# Nanobody design against a Clostridium septicum sigma factor

A helical surface that mixes aromatic and aliphatic side chains with amides and charged groups poses a double problem: a binder has to cover the nonpolar parts while leaving the polar groups with either water or a suitable partner. The site considered here, on a sigma-70 family RNA polymerase sigma factor from Clostridium septicum, was such a surface.

Target sequence: MEVYTLDIMKEIIRWQSGNYDAFNKIYTRYYERIYWLCFNILKEEDDAMDATQETFIEALKRINKLKNVKAFYSWIRKIAVCICNKIIIKNKKNLIINDEDLKLYKDSEDQRPEVVFLKNENRDLMLSSINRLKAKKRDVIFLYYYKDLDIQTISEVLNCPVGTVKSRLNSARNDLKNYYKAI

Starting nanobody (VHH): QVQLVESGGGLVQPGGSLRLSCAASGSRFGVISMGWYRQAPGKQRELVAHILLGRLTNYADSVKGRFTISRDNAKNTVYLQMNSLKPEDTAVYYCNESRSIIWSNGGFYPGSYTSWGQGTQVTVSS

In silico complex, binder last:
Amino acid sequence: MEVYTLDIMKEIIRWQSGNYDAFNKIYTRYYERIYWLCFNILKEEDDAMDATQETFIEALKRINKLKNVKAFYSWIRKIAVCICNKIIIKNKKNLIINDEDLKLYKDSEDQRPEVVFLKNENRDLMLSSINRLKAKKRDVIFLYYYKDLDIQTISEVLNCPVGTVKSRLNSARNDLKNYYKAI
Amino acid sequence: QVQLVESGGGLVQPGGSLRLSCAASGSRFGVISMGWYRQAPGKQRELVAHILLGRLTNYADSVKGRFTISRDNAKNTVYLQMNSLKPEDTAVYYCNESRSIIWSNGGFYPGSYTSWGQGTQVTVSS
């Protein structure tokens, strides 16, 4: 008796048609990838589990908005990154951040000009300014500066070329510098 | 090897409340759902409440509005808050978790990769 490997694109189409059995196979196919993506961003097992669960809940709600089923993985990765960013921002508001926490990031020693933004007494304004960036630029700034991920890891997390990560970082830096120029 | 340990059962008067807890040990990797089943003497085990992805709930008609299932990922624990208890709620309550589900007849059930707890007795009598 042969075992058929179901075409995942057919299962996604069945899911879009309201066939809940298809979700089980899609969840099984993508759960591990999404979990490790979230863990690589959040570095906390409980937060990664929460983000993974929220990702699949959002996918359940929004699957009918996916126009090209071949883009499913890049689409669900985007949802996961967005949810991870929300968790990062929430955790930052709930933490007592002191100079010692900032020195730990500084002791990873980074001569990048953008480190000055994190030490600014207008920290909340800086984080608000980062959230005003277009999503693609915001994602790379957060992953690079707040989560201390290298460019290769960011490329894998965002499913985009290393060159694109570099150009988005440069563009995001320029946008933030222009925003802060009057200060 | 996952172990599920239920607690919070006991004897309660009709109209009372109990909160069941189910603590899971071991890896939670791939767990899609957790739930509560119950079995009264001489009856088949029946679904009470099931939670998918920590948020999407399914309840038996007999407990809707009285029971609430919830999950705390940080404590690796699922809860069943039981209010307005009736004598017909008397049963052994079992916690389960699954890495797959089966969709059938307007609800979902544990799939092939299901672990069960030992159960906790709930008795509702005056």

All structures and effects described here were computed, and none was measured experimentally. Residues are numbered sequentially along each chain, not by an antibody scheme.

In the starting model, Arg28 of the binder's CDR1 formed a salt bridge with target Asp46, while Phe29 and Ile32 of the same loop lay against aromatic target residues. From CDR2, Leu53 and Arg55 both reached target Ile57. Framework Asn73 hydrogen-bonded to target Asp50 and Gln53, and in CDR3, Ile101 made a backbone hydrogen bond to target Asn24 while Trp103 rested on target Tyr20. Each variant was made from and compared with the current lead, initially this design.

1. Arg55Val in CDR2 gave much lower predicted affinity. The arginine had lain along target Glu54 and Ile57 and formed a salt bridge with the glutamate, although it was also near the positive charge of target Lys61. The variant could not be placed reliably on the target. Valine has neither the charge nor the reach of arginine, which probably accounted for the loss.

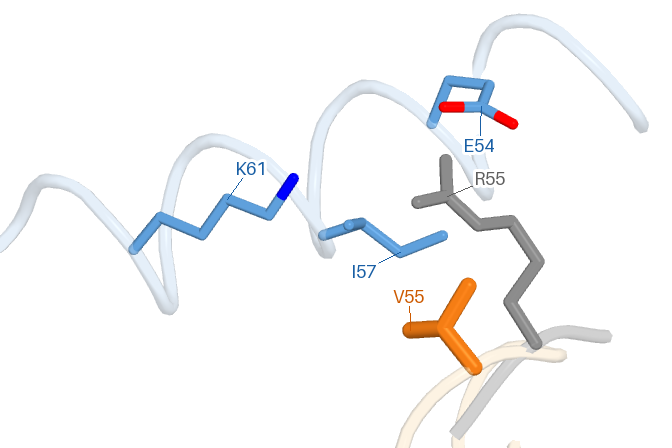
Arg55Val, with the old side chain in gray, the new one in orange, and target Glu54, Ile57 and Lys61 in blue. Throughout, dashed lines are the polar contacts of just the one model drawn; only those that persist from model to model count as bonds in the text.

2. With Leu53Tyr, also in CDR2, predicted affinity was lower. Leucine had nestled among target Tyr27, Gln53, Phe56 and Ile57, a largely nonpolar patch. No dependable binding mode emerged for tyrosine, but one possible cost was burying its hydroxyl without a hydrogen-bonding partner.

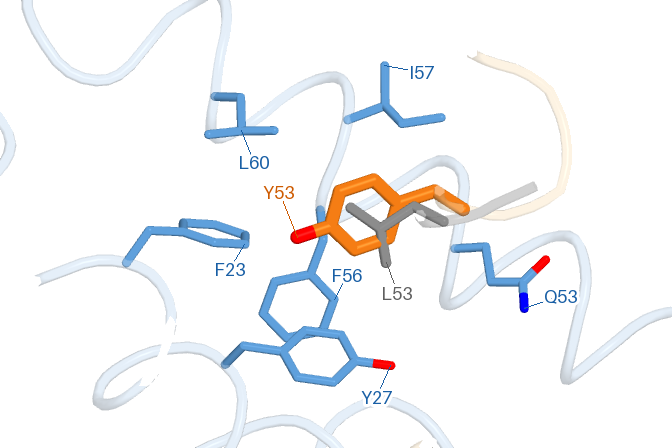
Leu53Tyr among target Phe23, Tyr27, Gln53, Phe56, Ile57 and Leu60.

3. Leu53His lowered predicted affinity as well. The leucine's packing against target Tyr27, Phe56 and their neighbours gave way to an uncertain complex. Histidine's ring nitrogens are costly to remove from water, so it may have been too polar for this patch.

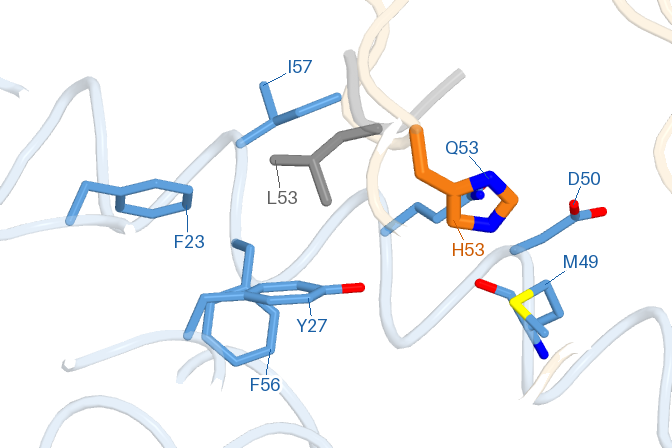
Leu53His, overlaid on the current lead's pose, with target Phe23, Tyr27, Met49, Asp50, Gln53, Phe56 and Ile57.

4. Gly30Ile in CDR1 led to lower predicted affinity. Glycine had only grazed target Tyr27 and Tyr31, and the isoleucine's position could not be established. A branched side chain may have crowded those rings, or restricted a loop shape that glycine allowed.

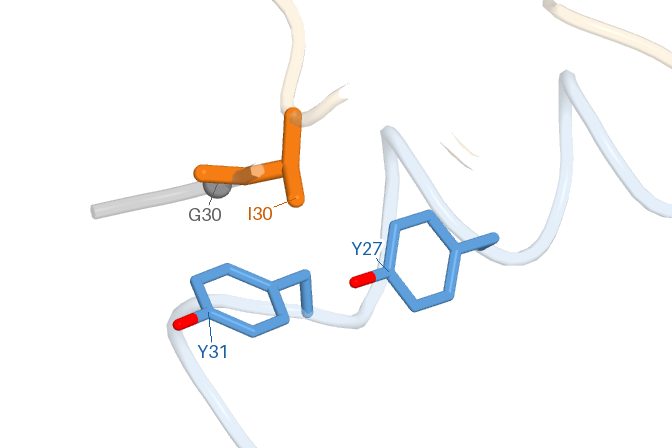
Gly30Ile beside target Tyr27 and Tyr31.

5. For Arg55Asn, predicted affinity was lower than for the current lead. The model offered no trustworthy arrangement to replace the arginine's contacts with target Glu54 and Ile57. A short, neutral amide cannot form a salt bridge, though its polarity might explain why it cost less than valine between charged target residues.

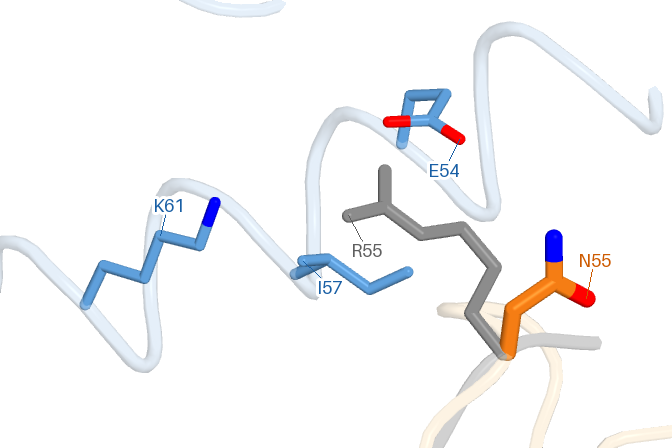
Arg55Asn, superimposed on the current lead's pose, near target Glu54, Ile57 and Lys61.

6. The mutation Leu53Val reduced predicted affinity. Valine kept the position nonpolar, yet the complex was no longer well defined. Being shorter and branched closer to the backbone, it probably fell short of the target surface around Phe56 and Ile57 that leucine had reached.

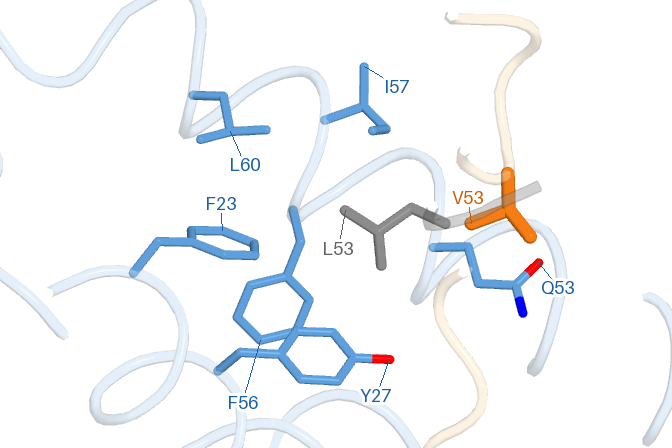
Leu53Val with target Phe23, Tyr27, Gln53, Phe56, Ile57 and Leu60.

7. Gly54Thr in CDR2 came out lower in predicted affinity. The glycine had made only glancing contact with target Gln53, and the variant had no reliable placement, so the contacts did not explain the result. Threonine may have distorted the turn that positioned binder Leu53 and Arg55.

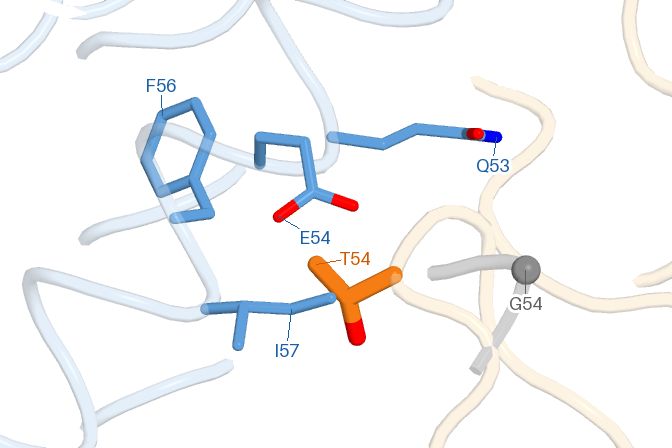
Gly54Thr, laid onto the current lead's pose, with target Gln53, Glu54, Phe56 and Ile57.

8. Ser100Asn in CDR3 left predicted affinity about the same. Serine had just brushed target Asn24, whereas asparagine packed against it. The closer contact brought no evident benefit, perhaps because it was offset by partly desolvating the amides. The starting design remained the current lead.

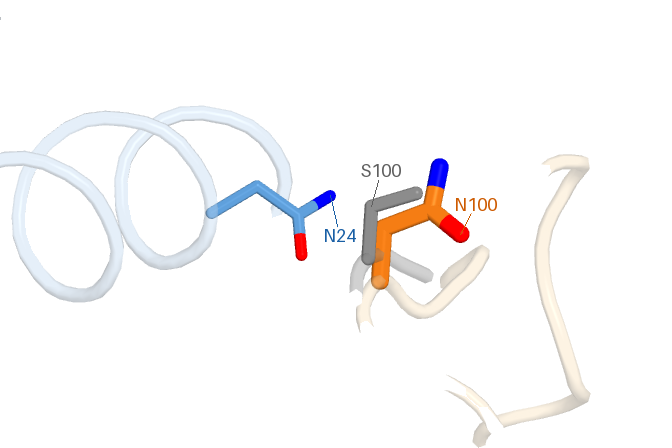
Ser100Asn next to target Asn24.

9. With Leu53Phe, predicted affinity was higher. The ring kept leucine's contacts with target Gln53, Phe56 and Ile57, gave up Tyr27, and reached Phe23 and Leu60. The backbone hydrogen bond to target Tyr27 also shifted from binder Val31 to Gly30. Set against tyrosine, histidine and valine, this suggested that the patch favored a side chain both large and wholly nonpolar. The variant became the current lead.

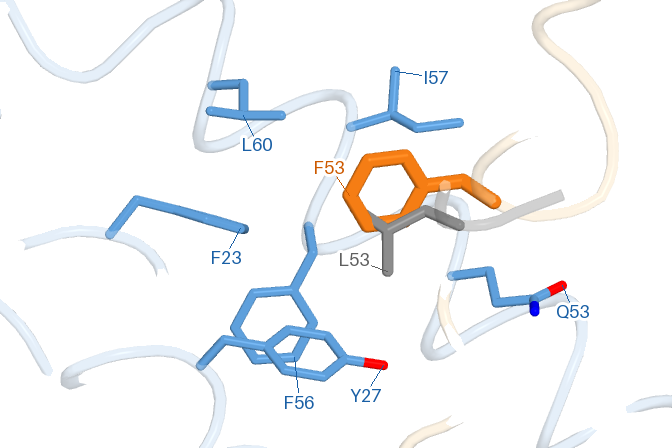
Leu53Phe among target Phe23, Tyr27, Gln53, Phe56, Ile57 and Leu60.

10. Phe29Leu/Ile101Val, in CDR1 and CDR3, made no appreciable difference to predicted affinity. Leu29 kept target Tyr31 and Tyr35 and exchanged Glu32 for Met49. Val101 retained target Phe23 and the backbone hydrogen bond to Asn24 but no longer reached Leu60, and binder Phe53 lost contact with target Gln53. The mutations could have been individually neutral or could have cancelled out, and the pair was not kept.

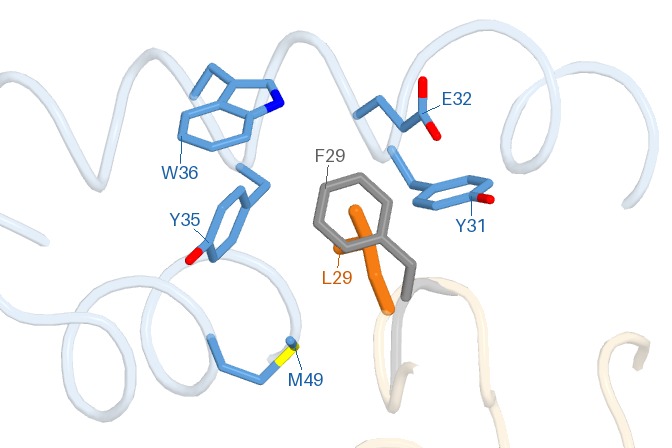
The Phe29Leu mutation with target Tyr31, Glu32, Tyr35, Trp36 and Met49.

11. Val31Phe/Arg55His, in CDR1 and CDR2, lowered predicted affinity sharply. Binder Val31 had scarcely met target Tyr27 and Gln53, while Arg55 had supplied the salt bridge to target Glu54. Neither new side chain could be located with confidence. A shorter, mostly uncharged histidine would be a poor substitute in that salt bridge, but the added bulk at position 31 may also have contributed.

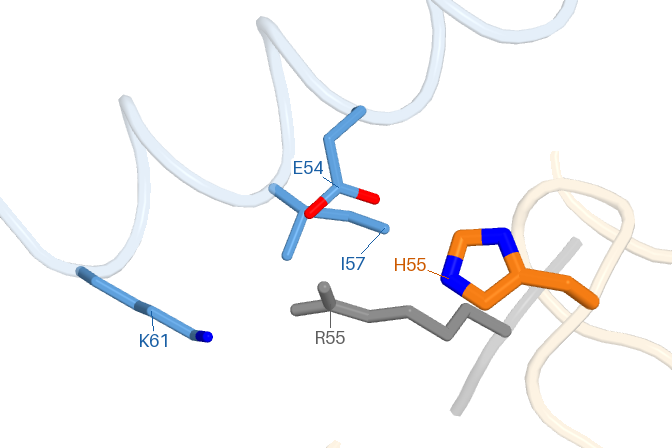
The Arg55His mutation near target Glu54, Ile57 and Lys61.

12. For Ile32Tyr/Arg55Met, predicted affinity was much lower. Binder Ile32 had rested on target Tyr27, and Arg55 on target Glu54 and Ile57, but the variant's binding geometry was unresolved. Methionine resembles the aliphatic stem of arginine without its charge, so a lost salt bridge was again plausible. Its effect could not be separated from that of the tyrosine.

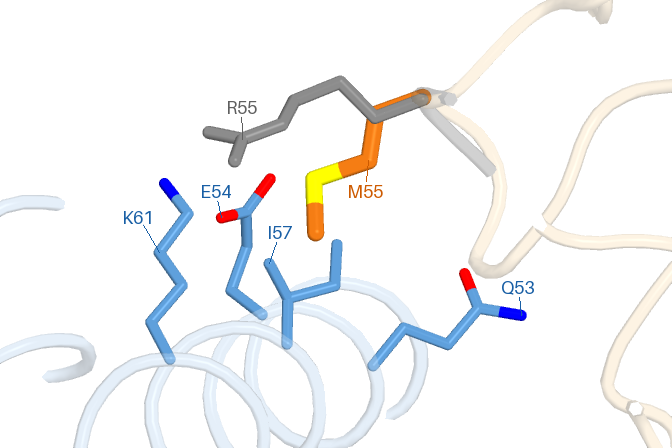
The Arg55Met mutation, overlaid on the current lead's pose, with target Gln53, Glu54, Ile57 and Lys61.

13. Phe29Tyr resulted in lower predicted affinity. Phenylalanine had lain against target Tyr31, Glu32 and Tyr35, and adding a hydroxyl left the complex poorly determined. This part of the surface may have had little room for a longer side chain with a polar tip.

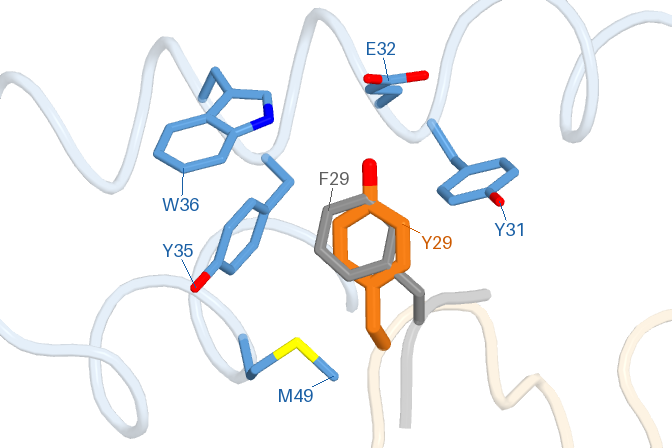
Phe29Tyr beside target Tyr31, Glu32, Tyr35, Trp36 and Met49.

14. Phe108Met in CDR3 caused a large drop in predicted affinity. The ring had spanned target Tyr20 and Leu60, which binder Trp103 and Ile101 respectively also touched. No convincing complex was obtained with methionine. Its flexible chain, although nonpolar, probably could not replace a flat, rigid ring in this cluster.

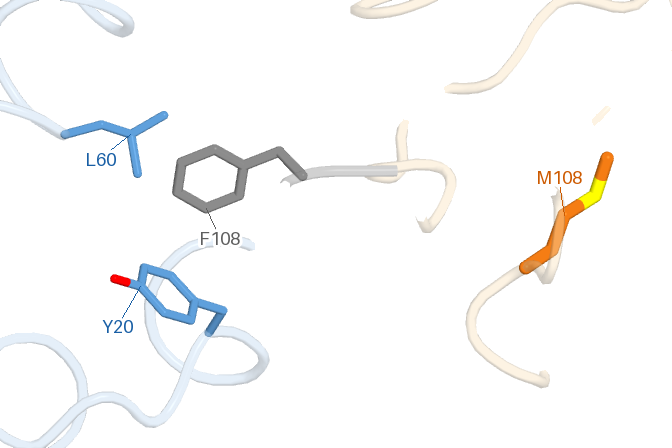
Phe108Met, superimposed on the current lead's pose, with target Tyr20 and Leu60.

15. Phe29Leu on its own gave higher predicted affinity. Leucine stayed against target Tyr31 and Tyr35 and touched Met49 in place of Glu32, plausibly a better partner for a hydrocarbon side chain. Comparison with variant 10 implied that Ile101Val had cancelled this gain, perhaps by losing target Leu60. The current lead now carried Phe29Leu and Leu53Phe.

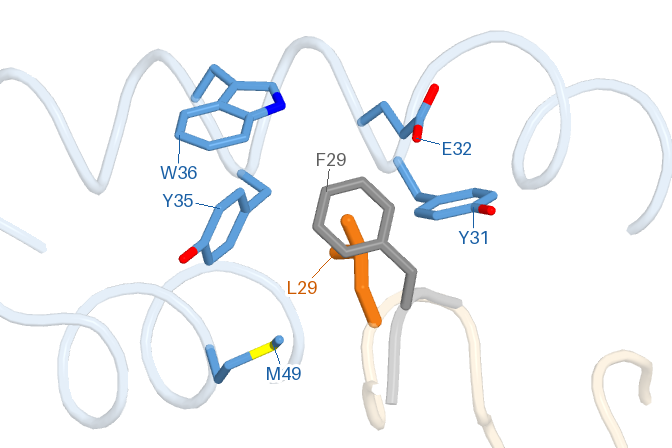
Phe29Leu among target Tyr31, Glu32, Tyr35, Trp36 and Met49.

16. With Phe53Leu/Ser100Thr, predicted affinity fell. The restored leucine touched target Tyr27, Gln53, Phe56 and Ile57 but lost the ring's contacts with Phe23 and Leu60. Thr100 lay against target Asn24, as serine did in the current lead. Elsewhere, losses included the hydrogen bond from binder Gly30 to target Tyr27 and the contact of binder Ile101 with target Leu60, while binder Ile32, Leu56 and Asn73 gained contacts. Variant 9 made the reversion the likelier cause, though the threonine was not tested alone.

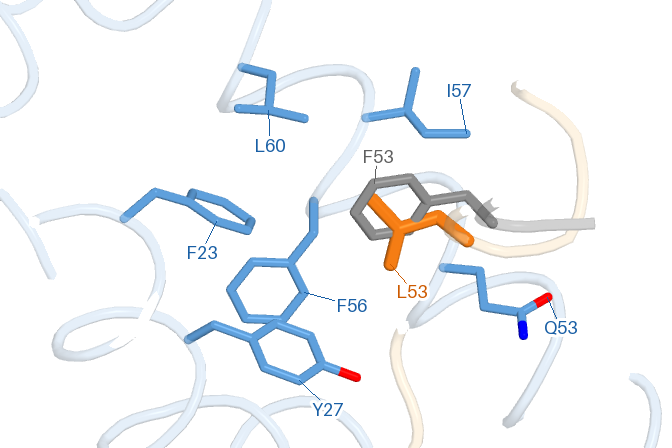
The Phe53Leu mutation with target Phe23, Tyr27, Gln53, Phe56, Ile57 and Leu60.

17. Arg55Gly left predicted affinity far below that of the current lead. Glycine has no side chain to pair with target Glu54 or cover target Ile57, and the variant could not be positioned reliably. As with valine and asparagine, any relief from repulsion by target Lys61 appeared too small to compensate.

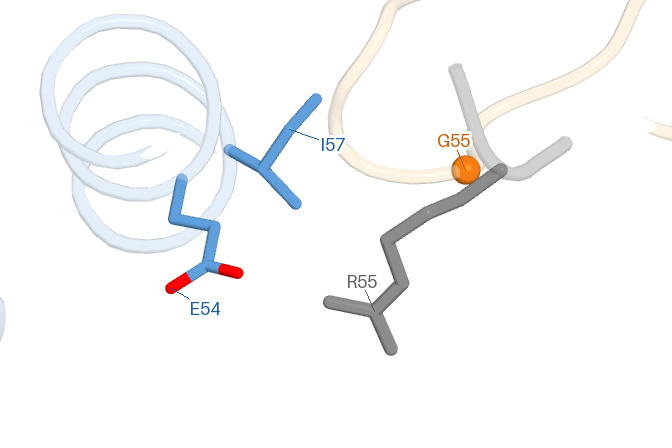
Arg55Gly beside target Glu54 and Ile57.

18. Met34Arg/Ser100Thr, in CDR1 and CDR3, raised predicted affinity. Binder position 34 had no consistent contact with the target before or after, and Thr100 met target Asn24 just as serine had. The gains lay elsewhere: binder Phe53 picked up target Phe56, and framework Arg71 formed a salt bridge with target Asp50. A small adjustment of the loops or of the nanobody's seating could have been responsible, but neither mutation could be credited alone. Both were kept.

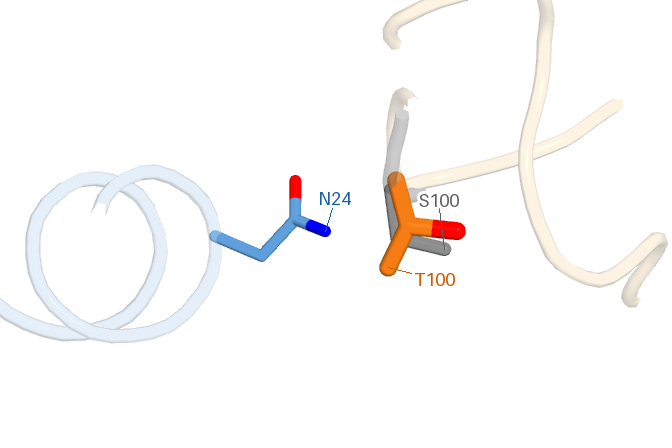
The Ser100Thr mutation next to target Asn24.

The best design overall was variant 18, which carried Phe29Leu/Met34Arg/Leu53Phe/Ser100Thr. Its predicted affinity was much higher than that of the starting nanobody, and its interface was modelled with confidence.

Final sequence: QVQLVESGGGLVQPGGSLRLSCAASGSRLGVISRGWYRQAPGKQRELVAHILFGRLTNYADSVKGRFTISRDNAKNTVYLQMNSLKPEDTAVYYCNESRTIIWSNGGFYPGSYTSWGQGTQVTVSS

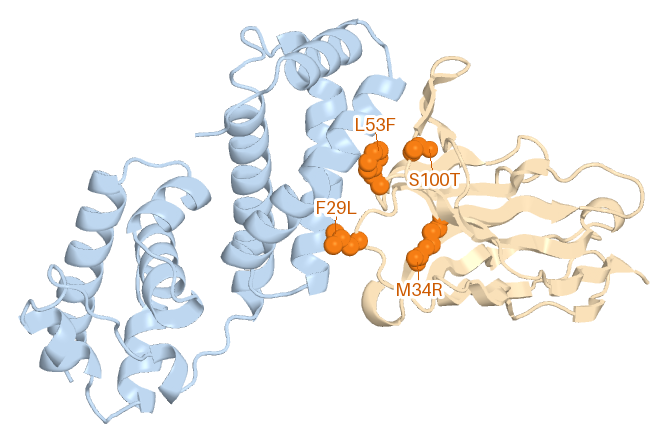
The whole final complex, with the target in pale blue, the binder in pale orange, and the side chains that differ from the start as orange spheres.

Taken together, the predictions favored closely fitted nonpolar side chains supported by salt bridges to the target's acidic residues. At binder position 53 they favored phenylalanine, which in the final model touched target Phe23, Tyr27, Gln53, Phe56, Ile57 and Leu60. At position 29, leucine against target Tyr31, Tyr35 and Met49 fared better than either aromatic residue. In CDR3 they favored keeping Phe108 and Ile101, which together with Trp103 covered target Tyr20, Phe23 and Leu60.

Among the polar contacts, the best support was for binder Arg55 paired with target Glu54, since every variant that replaced it had lower predicted affinity. Binder Arg28, Arg71 and Asn73 engaged the acidic patch of target Asp46 and Asp50, though they were never mutated. Binder Arg34 and Thr100 were supported only as a pair. The changes that the predictions disfavored in the binder were removing the arginine at 55, placing a smaller side chain or a ring with polar groups at 53, adding a hydroxyl at 29, exchanging the ring at 108 for methionine, and putting branched residues in place of Gly30 or Gly54.